Ribonuclease HII is a bacterial enzyme that cuts RNA in RNA–DNA hybrids. The site considered here was a patch of helices and loops on its surface, and the binder was a nanobody, numbered sequentially along its chain rather than by an antibody scheme. The structures and binding effects described, however plausible, were all computed rather than measured.

Target sequence: MEINISKKSVMAVKNQLSDLSLAEQKAWIPILRADERKGIQALAEQIERRLQKVAMEEERLAHMWQIERALQADGYCRIAGTDEAGRGPLAGPVVAAAVILPDNLFLPGLNDSKKINASKREALAARIRAAALSYAIGEVSEAEIDRLNILHAAELAMNRALAALGDFSIVLVDGTNRVDGKYRQKNVIGGDAKSASIAAASILAKVHRDALMLKLDQSYPQYGFAQHKGYGTADHYAAIRRYGPSPCHRKSFKLFQ

Starting nanobody: QVQLVESGGGSVQAGGSLRLSCAASGNDLVYAAKGWFRQGPGKEREGVASIRTFLEKAYYTDSVKGRFTISQDNAKNTIYLQMNSLKPEDTAMYFCAGSVRMISDLLKVGQYDYWGRGTQVTVSS

At the start, the nanobody's CDR1 lay against target Phe106, Pro108 and the helix bearing Arg127. CDR2 met the helix around target Glu58 and reached Ser21 and Leu22, while CDR3 ran beside the target loop from Pro102 to Phe106. The starting design was the initial running best.

The first mutant changed Arg101 to Val in CDR3, where the arginine had rested against target Pro102, Asp103 and Asn104. With this replacement, predicted affinity stayed about where it was. Valine touched target Asn104 and Leu105 instead, suggesting that a positive charge was not essential here.

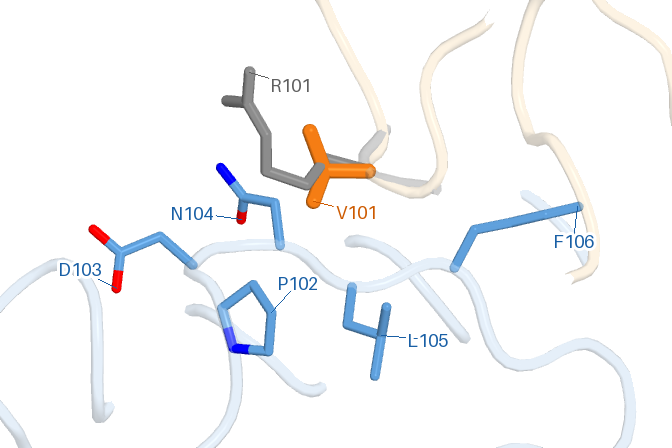
Arg101 to Val beside target Pro102 to Phe106, with the old side chain gray, the new one orange and target residues blue. These views use one predicted model apiece and draw its polar contacts as dashes; the text goes by what most predictions agree on, which may be fewer bonds.

Next came Thr53 to Asp in CDR2, where threonine had only grazed target Phe106. Predicted binding held steady. Aspartate settled against Phe106, and binder Leu55 gained contact with target Leu22 and a backbone hydrogen bond with Ala23. Other CDR2 contacts with target Pro108, Glu58 and Ser21 were lost, so gains and losses may have cancelled.

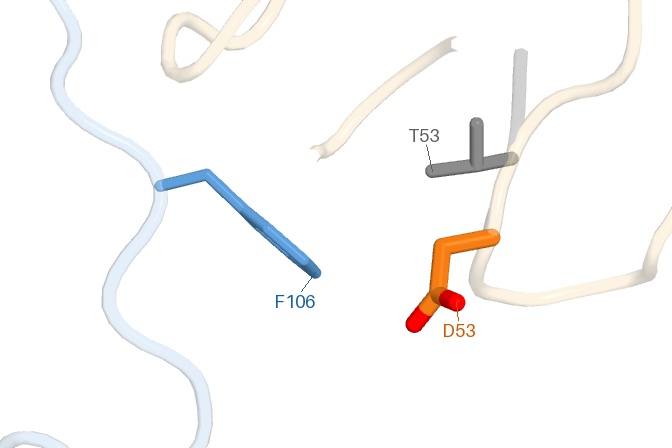
Thr53 to Asp, with target Phe106.

In CDR3, Val100 was changed to Ile. The valine had leaned on target Leu105 and formed a backbone hydrogen bond with Phe106. When isoleucine was introduced, predicted binding improved, and this mutant became the running best. It kept both interactions and also reached target Ala131. The extra methylene probably filled a little more of this nonpolar surface.

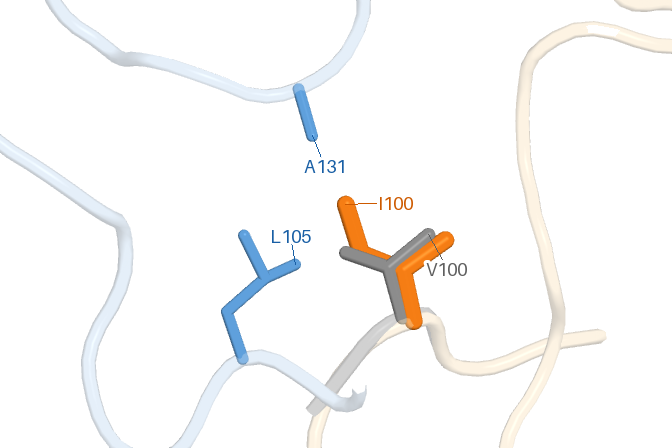
Val100 to Ile, with target Leu105 and Ala131.

Arg101 to Gly removed the side chain lying along target Pro102, Asp103 and Asn104. Honestly, this mutant looked like a large step backward in the predictions. Glycine only skimmed the target loop. Since valine had been tolerated, the likely cause was lost packing or a floppier backbone rather than lost charge.

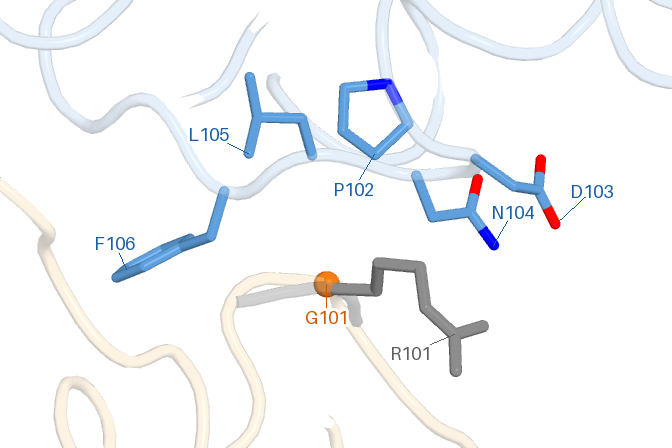
Arg101 to Gly, with target Pro102 to Phe106.

Ile100 to Glu altered the residue resting on target Leu105 and Ala131. With this replacement, predicted affinity fell sharply, and the model could not place the nanobody reliably. A carboxylate is costly to strip of water, and these nonpolar neighbours presumably offered nothing in return.

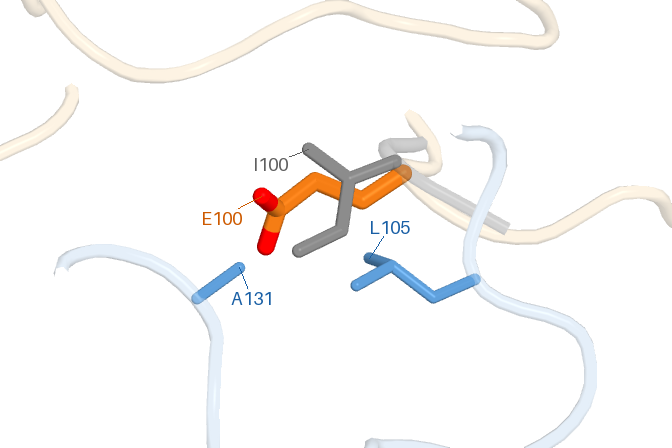
Ile100 to Glu, with target Leu105 and Ala131.

Thr53 to Asn revisited the threonine at the edge of target Phe106. Modelled binding was essentially unchanged. Asparagine pressed on Phe106, while binder Phe54 traded target Pro108 for Glu58 and Leu61, and binder Leu55 traded target Ala55 and Glu58 for Leu22. CDR2 seemed to shuffle its contacts without net gain.

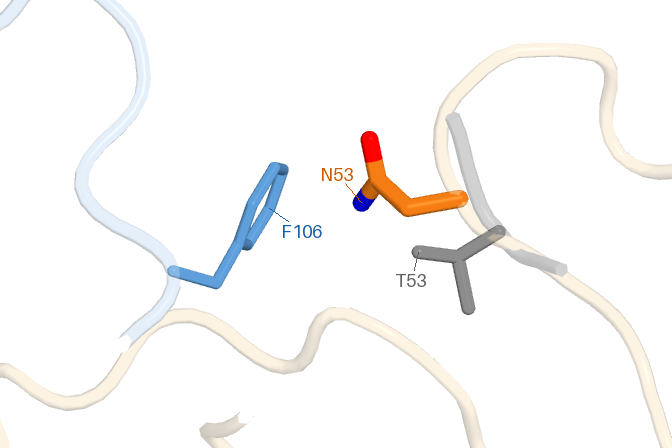
Thr53 to Asn, with target Phe106.

The next mutant combined Arg52 to Tyr, Phe54 to Ile and Leu55 to Ile in CDR2. Arg52 had formed a salt bridge with target Glu58. Phe54 had covered target Val54, Glu57, Phe106 and Pro108, and Leu55 had touched target Val54, Ala55 and Glu58. When these replacements entered the running best, predicted binding declined. Tyrosine found no lasting partner, both isoleucines covered less of the target, and binder Glu56 lost its hydrogen bonds to target Ser21 and Ala23. The missing salt bridge was a plausible cause, but it was not tested separately.

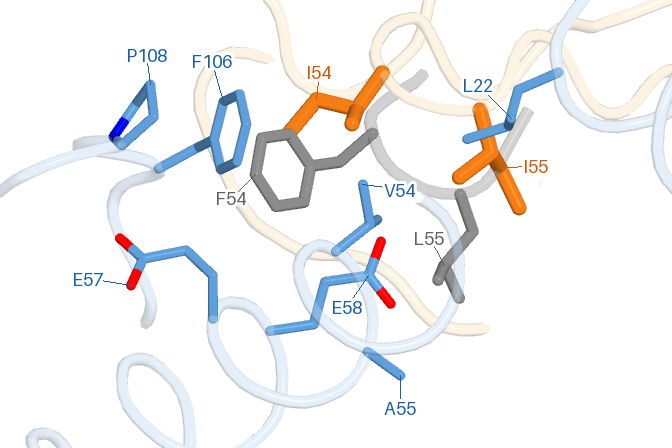
Phe54 to Ile and Leu55 to Ile, with target residues including Val54, Glu58 and Phe106.

Tyr31 to Phe, Phe54 to Ser and Arg101 to Gly were then made together. Tyr31, in CDR1, had brushed target Phe106, Phe54 had spanned the target's Val54 and Phe106, and Arg101 had lined the loop around Asp103. The mutant looked like a major setback in the predictions, with no dependable bound arrangement. Glycine at 101 had been very damaging alone and could have sufficed, so this said little about the other replacements.

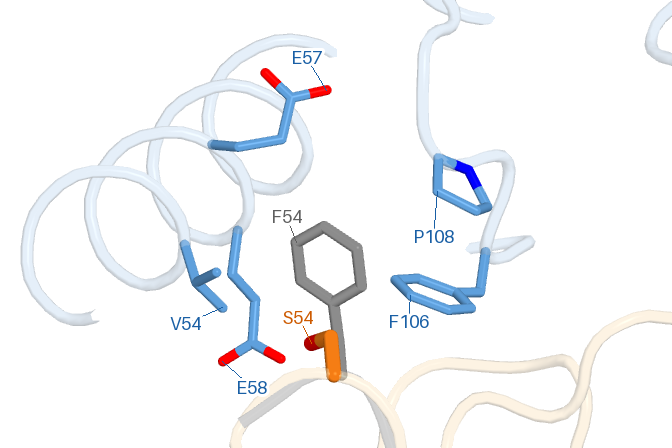
Phe54 to Ser, laid onto the earlier design's pose, with target Val54, Glu57, Glu58, Phe106 and Pro108.

Another mutant combined Ile100 to Val, Arg101 to Tyr and Met102 to Lys, all along the target's Pro102 to Phe106 loop. Met102 had nestled among target Leu61, Ala62, Asn104 and Phe106, with a backbone hydrogen bond to Asn104. With these replacements, predicted affinity dropped steeply, and no trustworthy complex emerged. Valine had served at 100 in the starting design, so suspicion fell on the others. Lysine would put a charge in largely greasy surroundings, although its effect could not be separated from the tyrosine's.

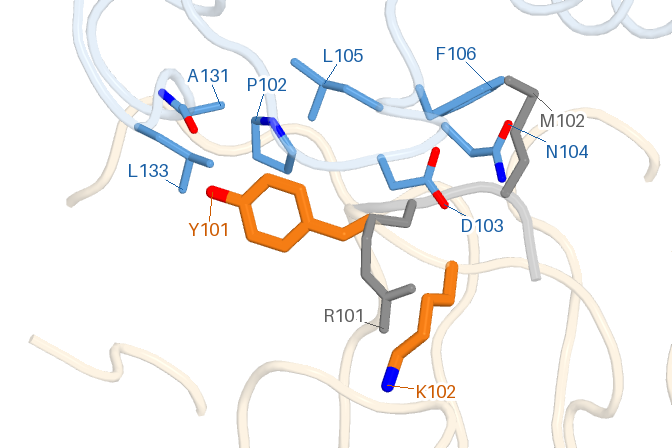
Arg101 to Tyr and Met102 to Lys, laid onto the earlier design's pose, with target Pro102 to Phe106, Ala131 and Leu133.

Tyr31 to Phe was next joined by Phe54 to Leu and Leu55 to Phe. The tyrosine had grazed target Phe106, and the CDR2 pair had both rested on the helix at target Val54. Predicted binding held steady. Phe31 still barely met the target, Leu54 touched target Val54, Glu58 and Phe106, and Phe55 touched target Val54 and Ala55. Binder Met102 lost target Ala62. The helix seemed to accept other hydrophobic shapes, though opposing effects could have been hidden.

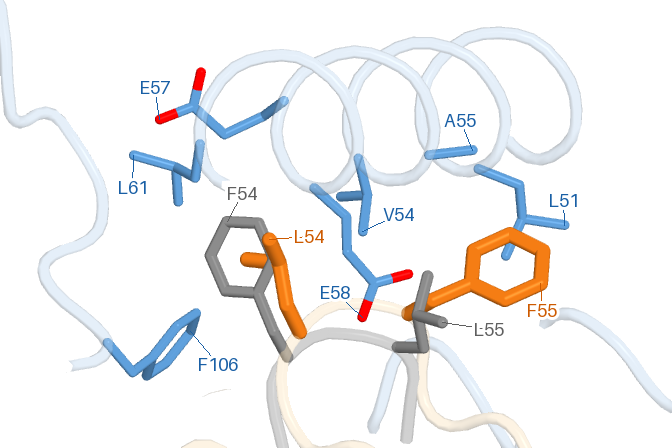
Phe54 to Leu and Leu55 to Phe, with target residues including Val54, Ala55, Glu58 and Phe106.

Arg101 to Leu again replaced the arginine beside target Pro102, Asp103 and Asn104. When it was introduced, predicted binding barely moved. Leucine lay against target Pro102, Asn104 and Leu105. Like valine, and unlike glycine, it apparently supplied enough side chain to stand in for arginine.

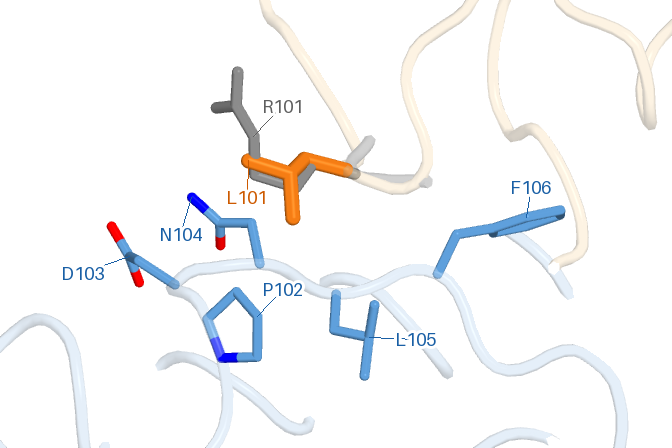
Arg101 to Leu, with target Pro102 to Phe106.

Val30 to Ala, Tyr31 to Gly and Phe54 to Tyr followed. Val30 had sat against target Phe106, Pro108 and Arg127, Tyr31 had skimmed Phe106, and Phe54 had reached from target Val54 to Pro108. Honestly, the predictions made this look like a big step backward. Tyr54 kept the phenylalanine's contacts, but Ala30 and Gly31 hardly touched the target. Binder Leu29 also lost target Ala130, and Arg101 lost Pro102. That pointed to a thinner, looser CDR1, without singling out either replacement.

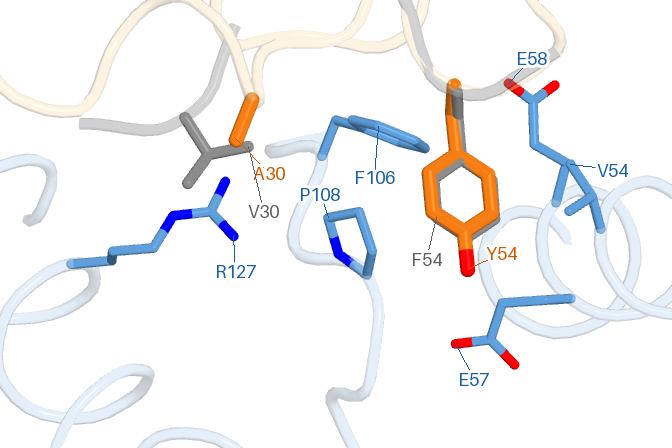
Phe54 to Tyr and Val30 to Ala, with target residues including Val54, Phe106, Pro108 and Arg127.

Thr53 to Arg put a long, positive side chain where threonine had brushed target Phe106. Predicted affinity stayed about the same. Arginine lay on Phe106, binder Phe54 exchanged target Pro108 for Glu58 and Leu61, and binder Leu55 lost target Ala55 and Glu58. With acidic, neutral and basic residues all tolerated, charge seemed to matter little here.

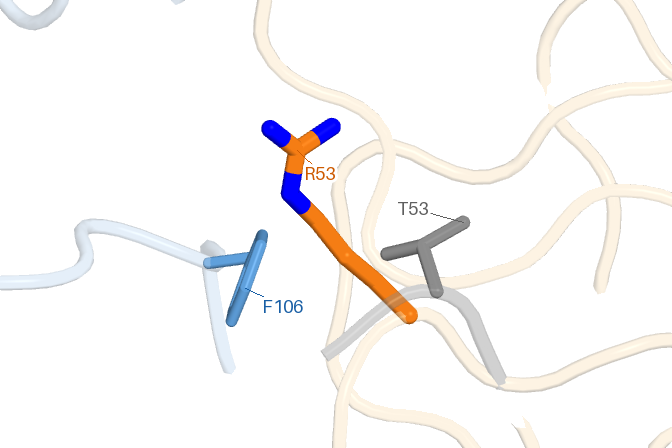
Thr53 to Arg, with target Phe106.

Tyr31 to Phe was then made alone, removing the hydroxyl from a residue that scarcely met target Phe106. Predicted binding improved, and the mutant became the running best. The contacts did not explain why: phenylalanine remained just as peripheral, and binder Phe54 even lost target Pro108.

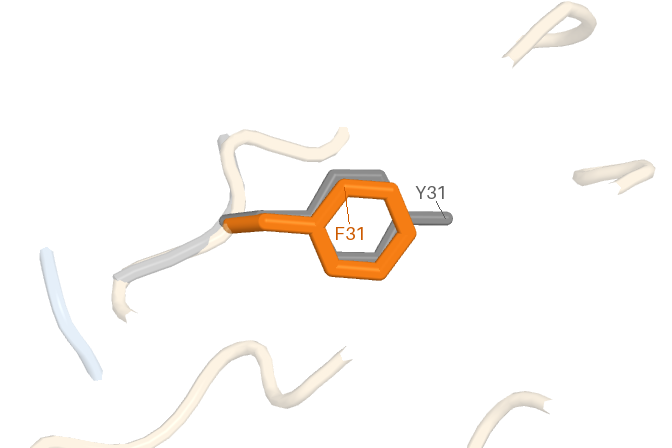
Tyr31 to Phe, with no target residue close enough to be drawn.

Phe54 to Ser, also alone, removed the ring resting on target Val54, Glu57 and Phe106. When it entered the running best, predicted binding held steady. Serine touched target Glu58 and hydrogen-bonded to it, perhaps offsetting the lost packing. Despite its broad contacts, the ring appeared dispensable.

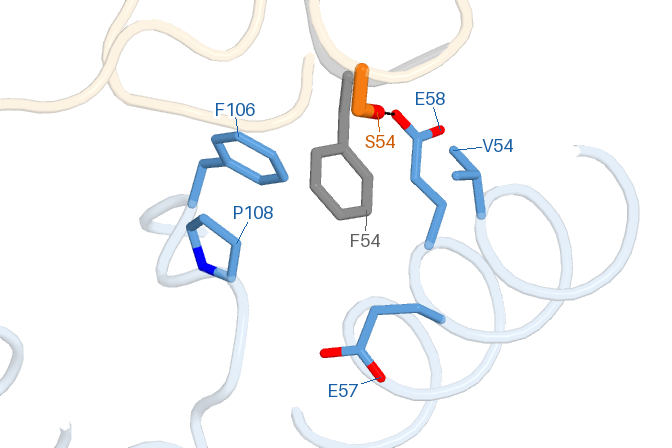
Phe54 to Ser, with target Val54, Glu57, Glu58, Phe106 and Pro108.

Another mutant combined Phe54 to Met, Glu56 to Gly and, in the binder's CDR3, Leu106 to Gly. Phe54 had the same partners as before, Glu56 had hydrogen-bonded to target Ser21 and the Ala23 backbone, and Leu106 had no persistent target contact. In the predictions, this one looked like a wash. Methionine kept the ring's partners and added target Glu58, which binder Leu55 lost. Gly56 only brushed Ala23, and Gly106 made no lasting contact. The Glu56 hydrogen bonds may have been worth little, or their loss was compensated.

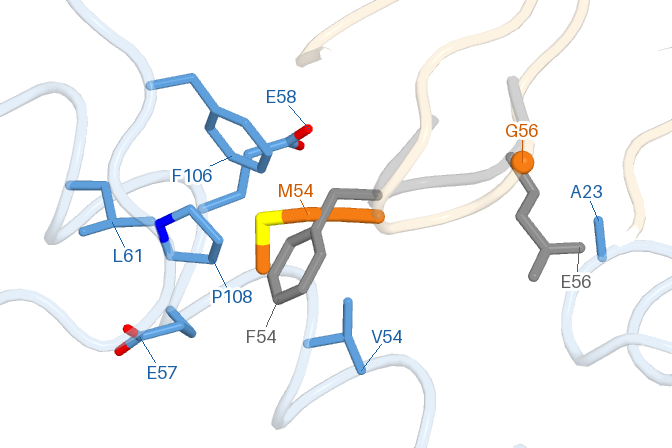
Phe54 to Met and Glu56 to Gly, with target residues including Ala23, Val54, Glu58 and Phe106.

Phe54 to Leu, Leu55 to Ile and Gln111 to Lys were made together. Phe54 had touched target Val54, Glu57 and Phe106, Leu55 had touched target Val54, Ala55 and Glu58, and Gln111, in CDR3, had no steady partner. With these replacements, predicted affinity rose, giving a new running best. Leu54 met target Glu57, Glu58 and Phe106, Ile55 met target Val54 and Glu58, and Lys111 made no lasting contact. The aliphatic pair may have fitted the helix better, but the contacts showed no clear gain, and no single replacement could be credited.

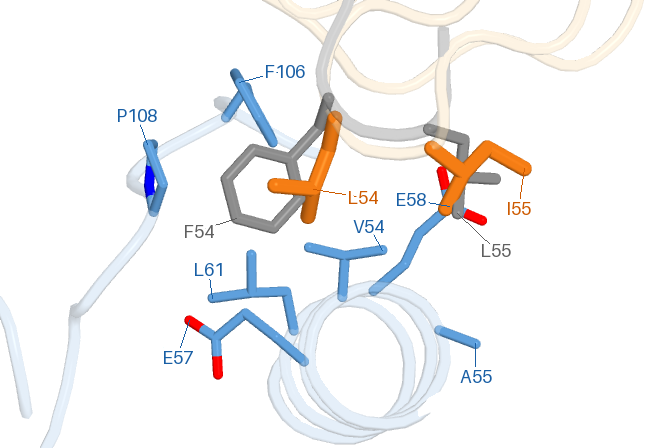
Phe54 to Leu and Leu55 to Ile, with target residues including Val54, Glu57, Glu58 and Phe106.

That mutant was the best overall, carrying Tyr31 to Phe, Phe54 to Leu, Leu55 to Ile, Val100 to Ile and Gln111 to Lys. It was predicted to bind far better than the start, and its interface was modelled with confidence.

Final nanobody: QVQLVESGGGSVQAGGSLRLSCAASGNDLVFAAKGWFRQGPGKEREGVASIRTLIEKAYYTDSVKGRFTISQDNAKNTIYLQMNSLKPEDTAMYFCAGSIRMISDLLKVGKYDYWGRGTQVTVSS

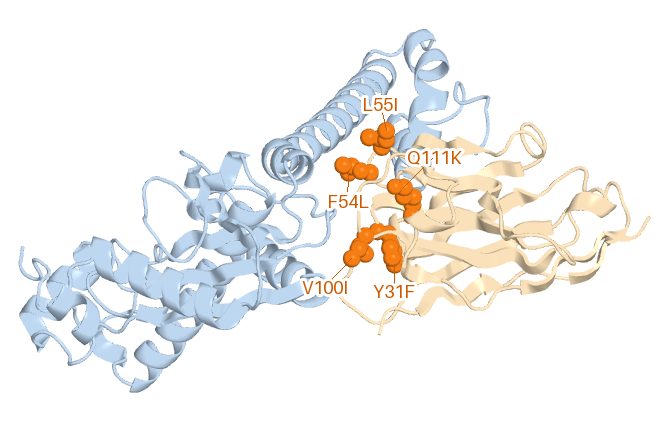
The final complex, with the target pale blue, the binder pale orange and side chains that differ from the start as orange spheres.

The predictions favored a binder that surrounded target Phe106 and held the adjoining loop through backbone hydrogen bonds from binder positions 100 and 102. Position 100 wanted a branched hydrophobic residue against target Leu105, with isoleucine ahead of valine, although its added contact with Ala131 did not persist in the final design. Position 101 needed a side chain, and arginine, valine or leucine would do. Binder Met102 against target Leu61 and Phe106, Val30 against Phe106 and Pro108, and Arg52 paired with Glu58 all seemed worth keeping, though each was changed only in combination. Phenylalanine was preferred to tyrosine at 31. Positions 53 and 54 were permissive, and the best design had leucine at 54 and isoleucine at 55. The predictions argued most clearly against glutamate at 100 and glycine at 101 and, more tentatively, against a charge at 102 or trimming the CDR1 side chains.